# Side-chain swaps in a nanobody designed against ScmD

The target was the bacterial SynChlorMet cassette protein ScmD: MNRTDRPIANPIVVLREEFDDWAVLFNPDTAAAVGINPVGVAIWKRMDGKRSLKEIVLEIKTSFEDAPEAALEEITAFVDKLAEHGYVGYELKDDTDHRTI

The starting nanobody, numbered sequentially rather than by an antibody scheme, was: QVQLVESGGGLVQPGGSLRLSCAASGFSFRWFSMNWVRQPPGKGLEWVSGISGSGRRTVYADSVEGRFTIIRDNDKKMVYLQMTSLKTEDTAVYYCAKDKGFFGPRRGADFDHEGQGTQVTVSS

A model of the two together, with the target as the first chain:
């Protein structure tokens, strides 16, 4: 994924935030579920198709202490993993509307 | 560079206790779930336990639930595994592992171990 890509959380996926500092993403189309941590939740909520990946990374780095040196790489890998399993689509910068749902 | 250094293993009798330690460096420790995994003699890796970044959520393999406790100290960048009521089948090399990405602790987590591990031997 390019740093200028604009990821979109799949609107059919249900986010359930838990009391114990983690949440579950549930994809009813695949019956898949995955647990994500508070940083994962913050990334998920910013995938609105209007923020580029670079912008998401900058917002996460200012929102959490001890941001890793490789935050762009780690957040990119996380978003790519979610996209691989149908949780995320992309809006491309070049006006090609693309959803990987 | 991610570095994980396990220690605290040893030889104990069945019913004994040990506390394993894992010193972490080279990454933003509190952002990630951490796990213990083990490799029994002649077998593949087996997931043991996981803990969330805050330490509030823990999960255990059925074979160790009620006997093992995972703990983390984010200020010291340490993970611990308190093992009690040890059995001969707990004999293994134990590794700590950083979870990939920003996922919560779960059974069968996708992880890489980086350290050499610490040997636990439970025998009469």
């Amino acid at each position: 994924m390019n740093r200028t890509d604009r990821p979109i959380a799949n609107p059919i996926v249900v986010l359930r935030e838990e009391f114990d500092d983690w949440a579950v993403l549930f994809n009813p189309d695949t019956a898949a579920a995955v647990g994500i941590n508070p940083v994962g939740v913050a990334i998920w909520k910013r995938m609105d198709g209007k923020r580029s990946l670079k912008e998401i990374v900058l917002e996460i780095k200012t929102s959490f202490e001890d941001a890793p040196e490789a935050a762009l790489e780690e957040i990119t890998a996380f978003v790519d993993k979610l996209a691989e399993h149908g949780y995320v689509g992309y809006e491309l910068k070049d006006d090609t509307d693309h959803r990987t749902i | 560079q991610v570095q994980l250094v396990e220690s605290g293993g040893g030889l104990v009798q069945p019913g004994g206790s040990l506390r394993l330690s894992c010193a972490a460096s080279g990454f933003s420790f509190r952002w990630f779930s951490m796990n213990w995994v083990r490799q029994p003699p002649g077998k593949g890796l087996e997931w043991v336990s996981g803990i969330s970044g805050s330490g509030r959520r823990t999960v255990y393999a059925d074979s160790v639930e009620g006997r093992f406790t995972i703990i983390r100290d984010n200020d010291k960048k340490m993970v611990y595994l308190q093992m009690t009521s040890l059995k001969t089948e707990d004999t293994a090399v134990y590794y700590c592992a950083k979870d990939k990405g920003f996922f919560g602790p779960r059974r069968g987590a996708d992880f890489d171990h980086e350290g050499q591990g610490t040997q636990v031997t439970v025998s009469s």

All structures and binding effects described here were predicted by computer, and none was measured in an experiment.

1. The swap F102S, in the nanobody's CDR3 loop, made predicted affinity much lower. F102 had rested against the target's helical residues V39, I43, E74, I75 and F78, with a backbone hydrogen bond to target N37. With serine, the complex could not be modelled reliably, probably because a small polar group could not fill this mostly hydrophobic pocket. The starting design remained the reference, meaning the best so far.

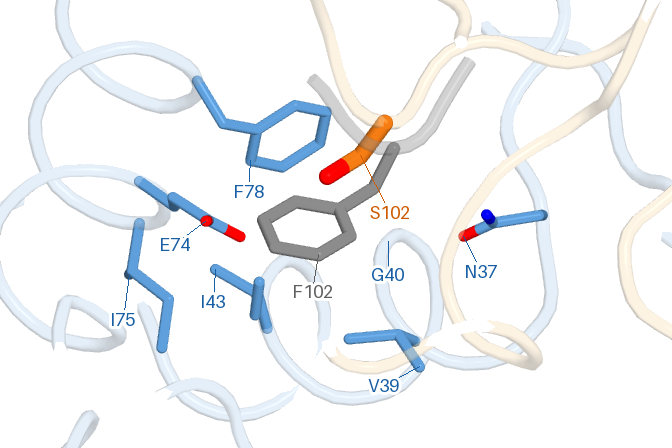
The F102S swap, with the old side chain in gray, the new one in orange and target residues, including V39, I43, I75 and F78, in blue. Throughout, dashed lines are the polar contacts of just the one model drawn; a bond that most other predictions lack is treated as absent in the text.

2. S28G, in CDR1, was predicted to be helpful and became part of the reference. Serine had hydrogen-bonded to the backbone of target D66 and leaned on P68, whereas glycine only grazed them. Reduced contact did not explain the gain, though glycine's backbone freedom may have let CDR1 settle more comfortably beside this target loop.

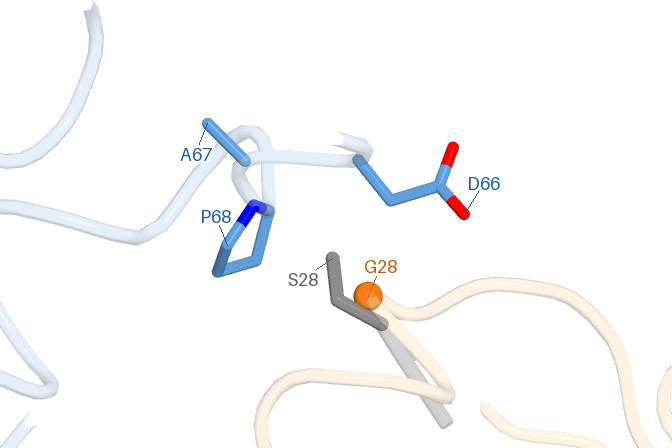
The S28G swap beside target D66, A67 and P68.

3. With S54K, in CDR2, predicted affinity was essentially unchanged, and the reference kept its serine. Lysine retained the backbone hydrogen bond to target D21 but traded the side-chain bond for packing. Binder S52, G55 and R56 gained hydrogen bonds to D21, which may have offset the loss.

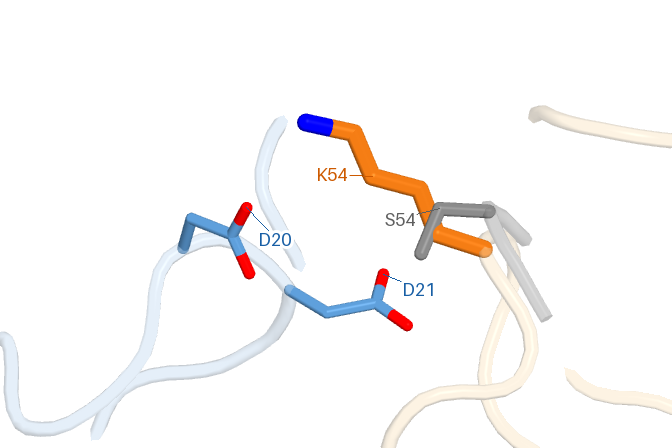
The S54K swap near target D20 and D21.

4. The G28Y variant was expected to be a much weaker binder than the reference. Tyrosine lay against target D66, A67 and P68, a stretch that glycine had hardly reached. The added contact may have come at the cost of crowding or straining CDR1, and glycine stayed.

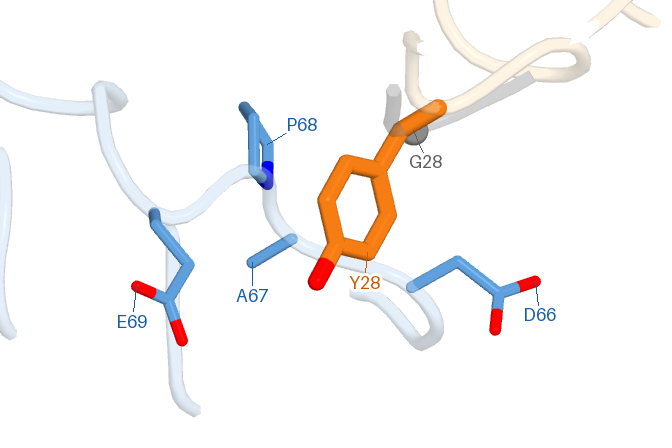
The G28Y swap alongside target residues D66 to E69.

5. Predicted affinity was higher with K100N, in CDR3, and this variant became the reference. Lysine had held no lasting contact with the target, while asparagine made a backbone hydrogen bond to K81 on a target helix. Elsewhere, binder R57 gained a salt bridge with target D20, and binder D112 no longer sat near the like-charged target E74. Any of these changes could have contributed, as could removing a positive charge near K81.

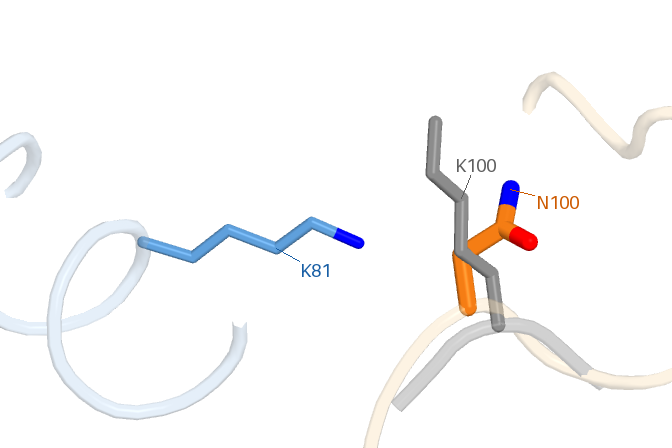
The K100N swap with target K81.

6. F32V, in CDR1, was predicted to be harmful. The phenyl ring had pressed against target E74, but the shorter valine merely brushed target N37. Salt bridges from binder K98 to target E74 and from binder R57 to target D20 also disappeared, suggesting that the ring supported contacts beyond its own.

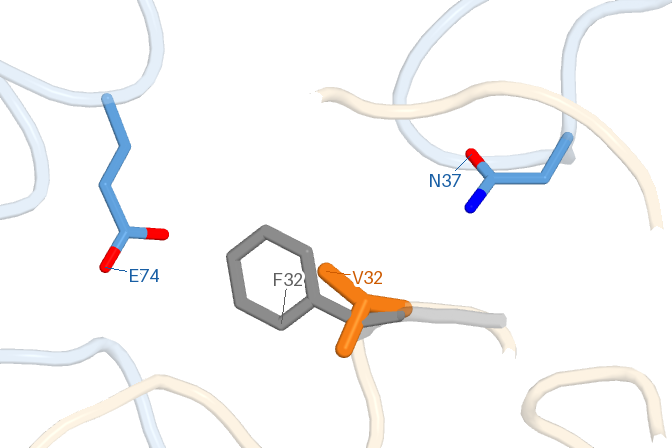
The F32V swap near target N37 and E74.

7. S52H, in CDR2, lowered predicted affinity sharply. In the reference, serine sat against target D21 and hydrogen-bonded to it, whereas histidine lay against target W22. Binder S54 and N100 also lost their backbone bonds to the target. The ring was probably too bulky to preserve the close approach to D21.

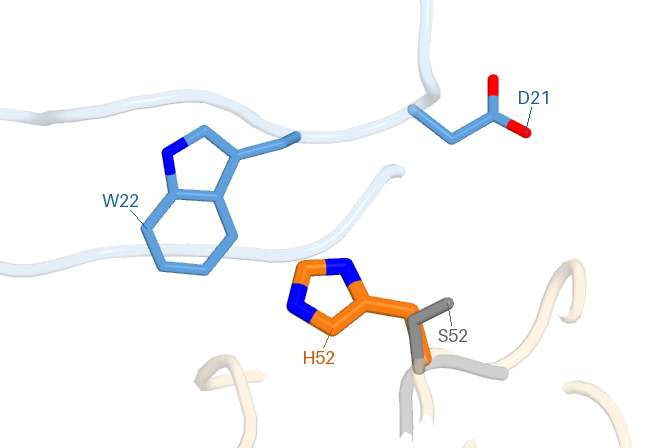
The S52H swap next to target D21 and W22.

8. The swap K98H, at the base of CDR3, was predicted to be very harmful. Lysine had formed a salt bridge with target E74, while histidine found no stable partner on the target, and binder N100 lost its bond to target K81. Being shorter and mostly uncharged, histidine was likely a poor match for the glutamate.

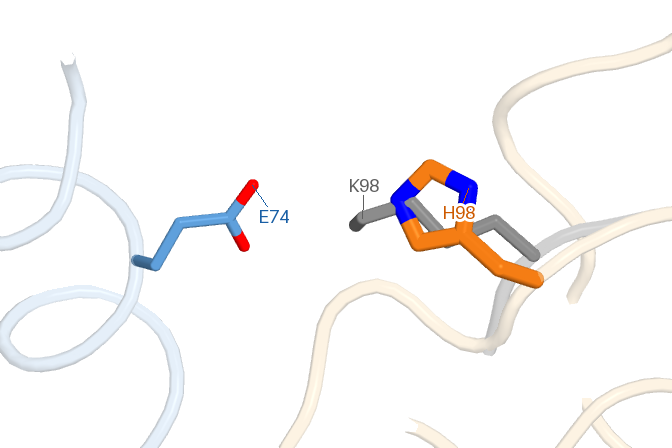
The K98H swap with target E74.

9. For F102Y, predicted affinity was far lower than for the reference. Tyrosine kept the phenylalanine's contacts and added a hydrogen bond to target E74, although binder R57 lost its salt bridge with target D20. These contacts did not readily explain so large a drop. One possibility is that the pocket could not take an extra hydroxyl without a cost in crowding or shedding water.

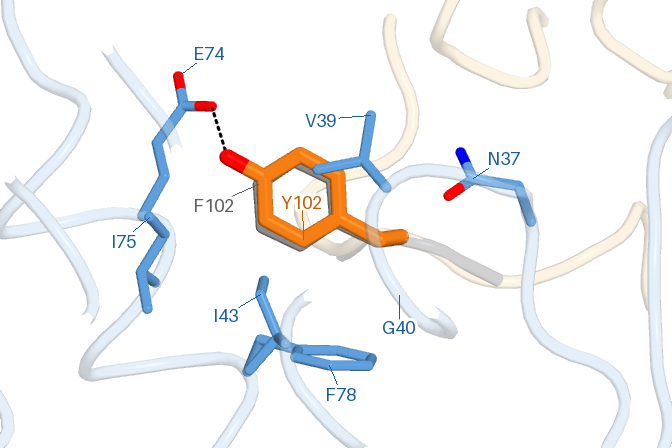
The F102Y swap among target V39, I43, E74, I75 and F78.

10. The S54G variant was expected to be a weaker binder. Serine had held target D21 through both backbone and side-chain hydrogen bonds, and glycine kept only a faint contact. The bridge from binder R57 to target D20 went too. Since lysine had been tolerated here, keeping CDR2 bonded to D21 seemed to matter more than serine itself.

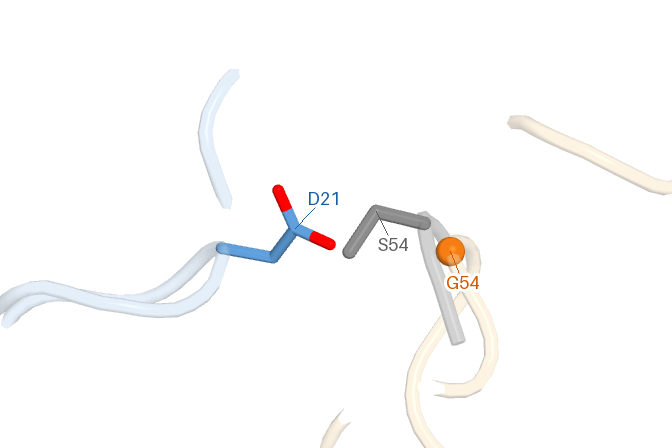
The S54G swap beside target D21.

11. F102M gave lower predicted affinity. Methionine preserved the backbone bond to target N37, still met V39, E74 and F78, and added G40, but it lost I43 and I75. Binder S54 and R57 also lost polar contacts. The penalty was milder than with serine or tyrosine, consistent with a pocket that preferred nonpolar side chains and was best filled by a plain phenyl ring.

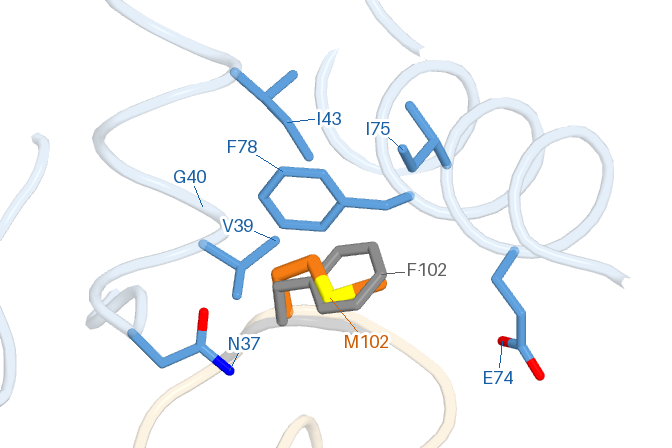
The F102M swap among target V39, G40, I43, I75 and F78.

12. F32H was predicted to be harmful. Histidine replaced the packing against target E74 with a hydrogen bond, and binder R30 gained a salt bridge with target E65, but binder S54 and N100 lost their backbone bonds to the target. Together with the valine variant, this suggested that position 32 needed both size and nonpolar character.

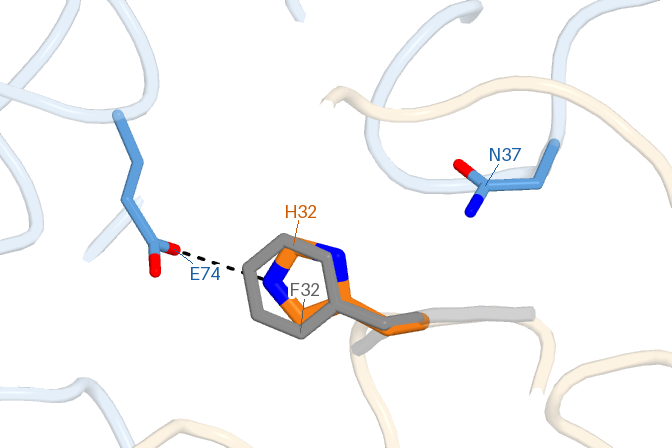
The F32H swap near target N37 and E74.

13. With S52R, the nanobody was expected to be a far weaker binder. Arginine reached target E18 for a salt bridge and lay against W22. However, neither it nor binder S54 hydrogen-bonded to target D21 any longer, and S54 bonded to target D20 instead. As with histidine, a large side chain appeared to disrupt the fit around D21.

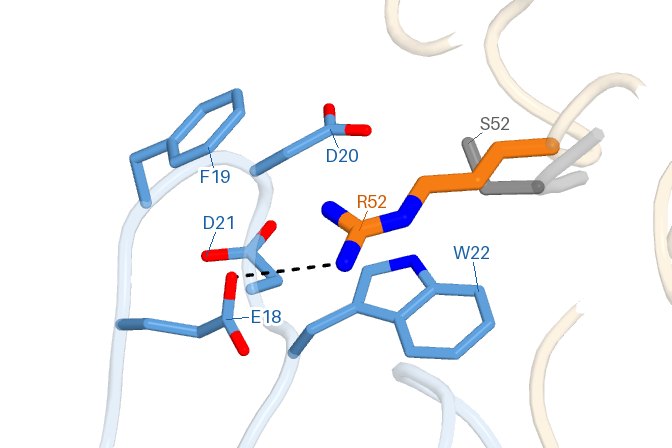
The S52R swap alongside target residues E18 to W22.

14. G28S, which restored the starting residue, made predicted affinity much lower. Serine again bonded to the backbone of target D66 and touched P68, while binder S54 and N100 lost their backbone bonds to the target. Both serine and tyrosine had now made more local contact than glycine and fared worse, pointing to loop shape as the likely cause.

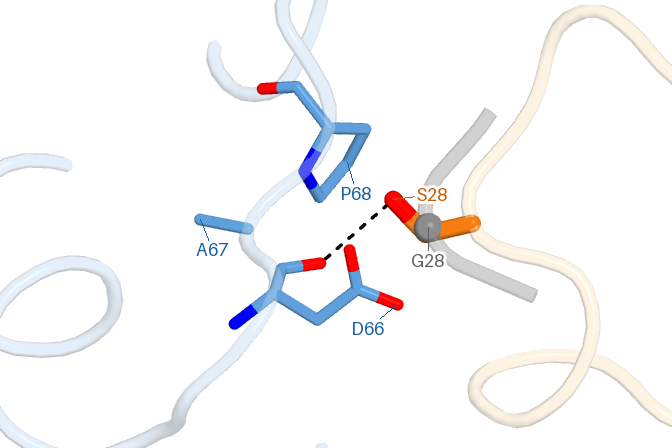
The G28S swap beside target D66, A67 and P68.

15. G104A, in CDR3, was predicted to be helpful and joined G28 and N100 in the reference. Alanine kept the hydrogen bond between its backbone and that of G35, on a target strand, and added packing against target W22 and G35. Its methyl group probably filled a small gap without disturbing the backbone pairing.

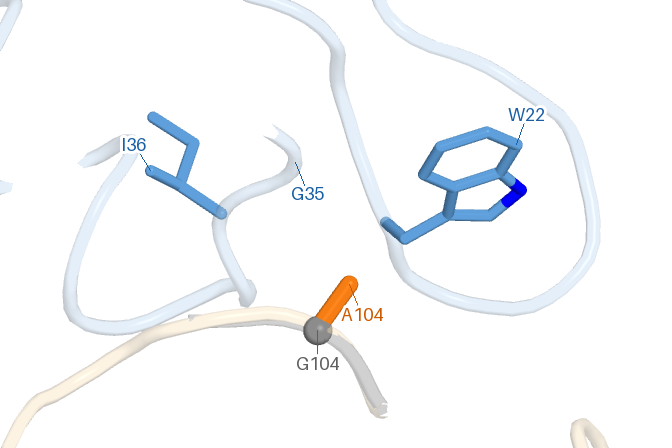
The G104A swap with target W22, G35 and I36.

16. Predicted affinity was much lower with W31M, in CDR1. Tryptophan had spanned target V39, I60, F64 and D66 to P68, and had hydrogen-bonded to the backbone of target E65. Methionine kept the backbone bond to target N37 but lost I60, F64 and the E65 bond. It likely fell short because it had neither the indole's broad surface nor its NH donor.

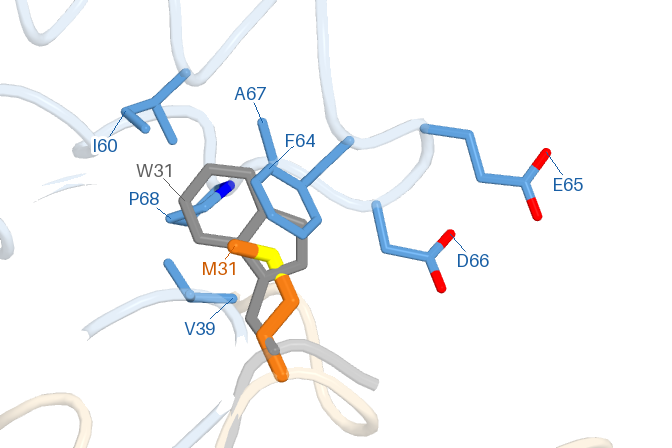
The W31M swap among target V39, I60 and F64 to P68.

The best design overall was variant 15, which carried S28G, K100N and G104A. Its predicted affinity was far higher than that of the starting nanobody, and its interface was modelled with confidence.

Its sequence was: QVQLVESGGGLVQPGGSLRLSCAASGFGFRWFSMNWVRQPPGKGLEWVSGISGSGRRTVYADSVEGRFTIIRDNDKKMVYLQMTSLKTEDTAVYYCAKDNGFFAPRRGADFDHEGQGTQVTVSS

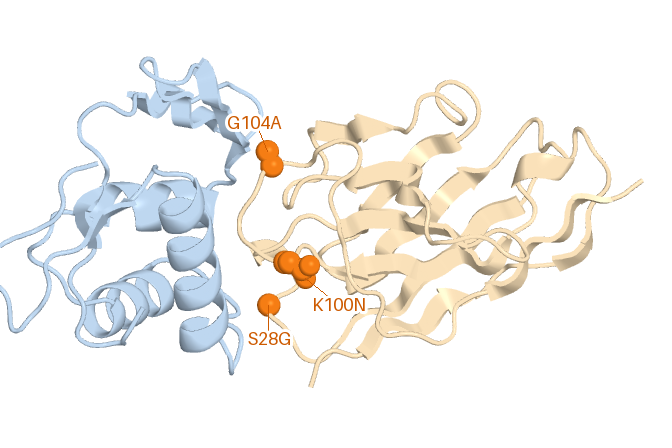
The whole final complex, with the target in pale blue, the binder in pale orange and the S28G, K100N and G104A positions as orange spheres.

Against ScmD, the predictions favored aromatic anchors held in place by backbone hydrogen bonds. Binder W31 covered the target loop from F64 to P68, and binder F102 filled the helical pocket, with both bonded to target N37. Binder A104 paired with target G35 and offered a methyl to W22. Binder F103, which was never varied, lay against target V34, I36, F78 and K81.

Around those anchors, the predictions favored binder F32 and a positively charged K98 facing target E74, a small serine at 52, and a residue at 54 that kept its hydrogen bonding to target D21. Glycine did best at binder position 28. Asparagine was preferred to lysine at 100, although its bond to target K81 was not among the final model's contacts.

The predictions argued against shrinking the aromatics at 31, 32 and 102, making 32 or 102 more polar, or adding bulk at 28 or 52. Several variants gained a hydrogen bond or salt bridge and still had lower predicted affinity, so a new contact was best judged alongside whatever it displaced.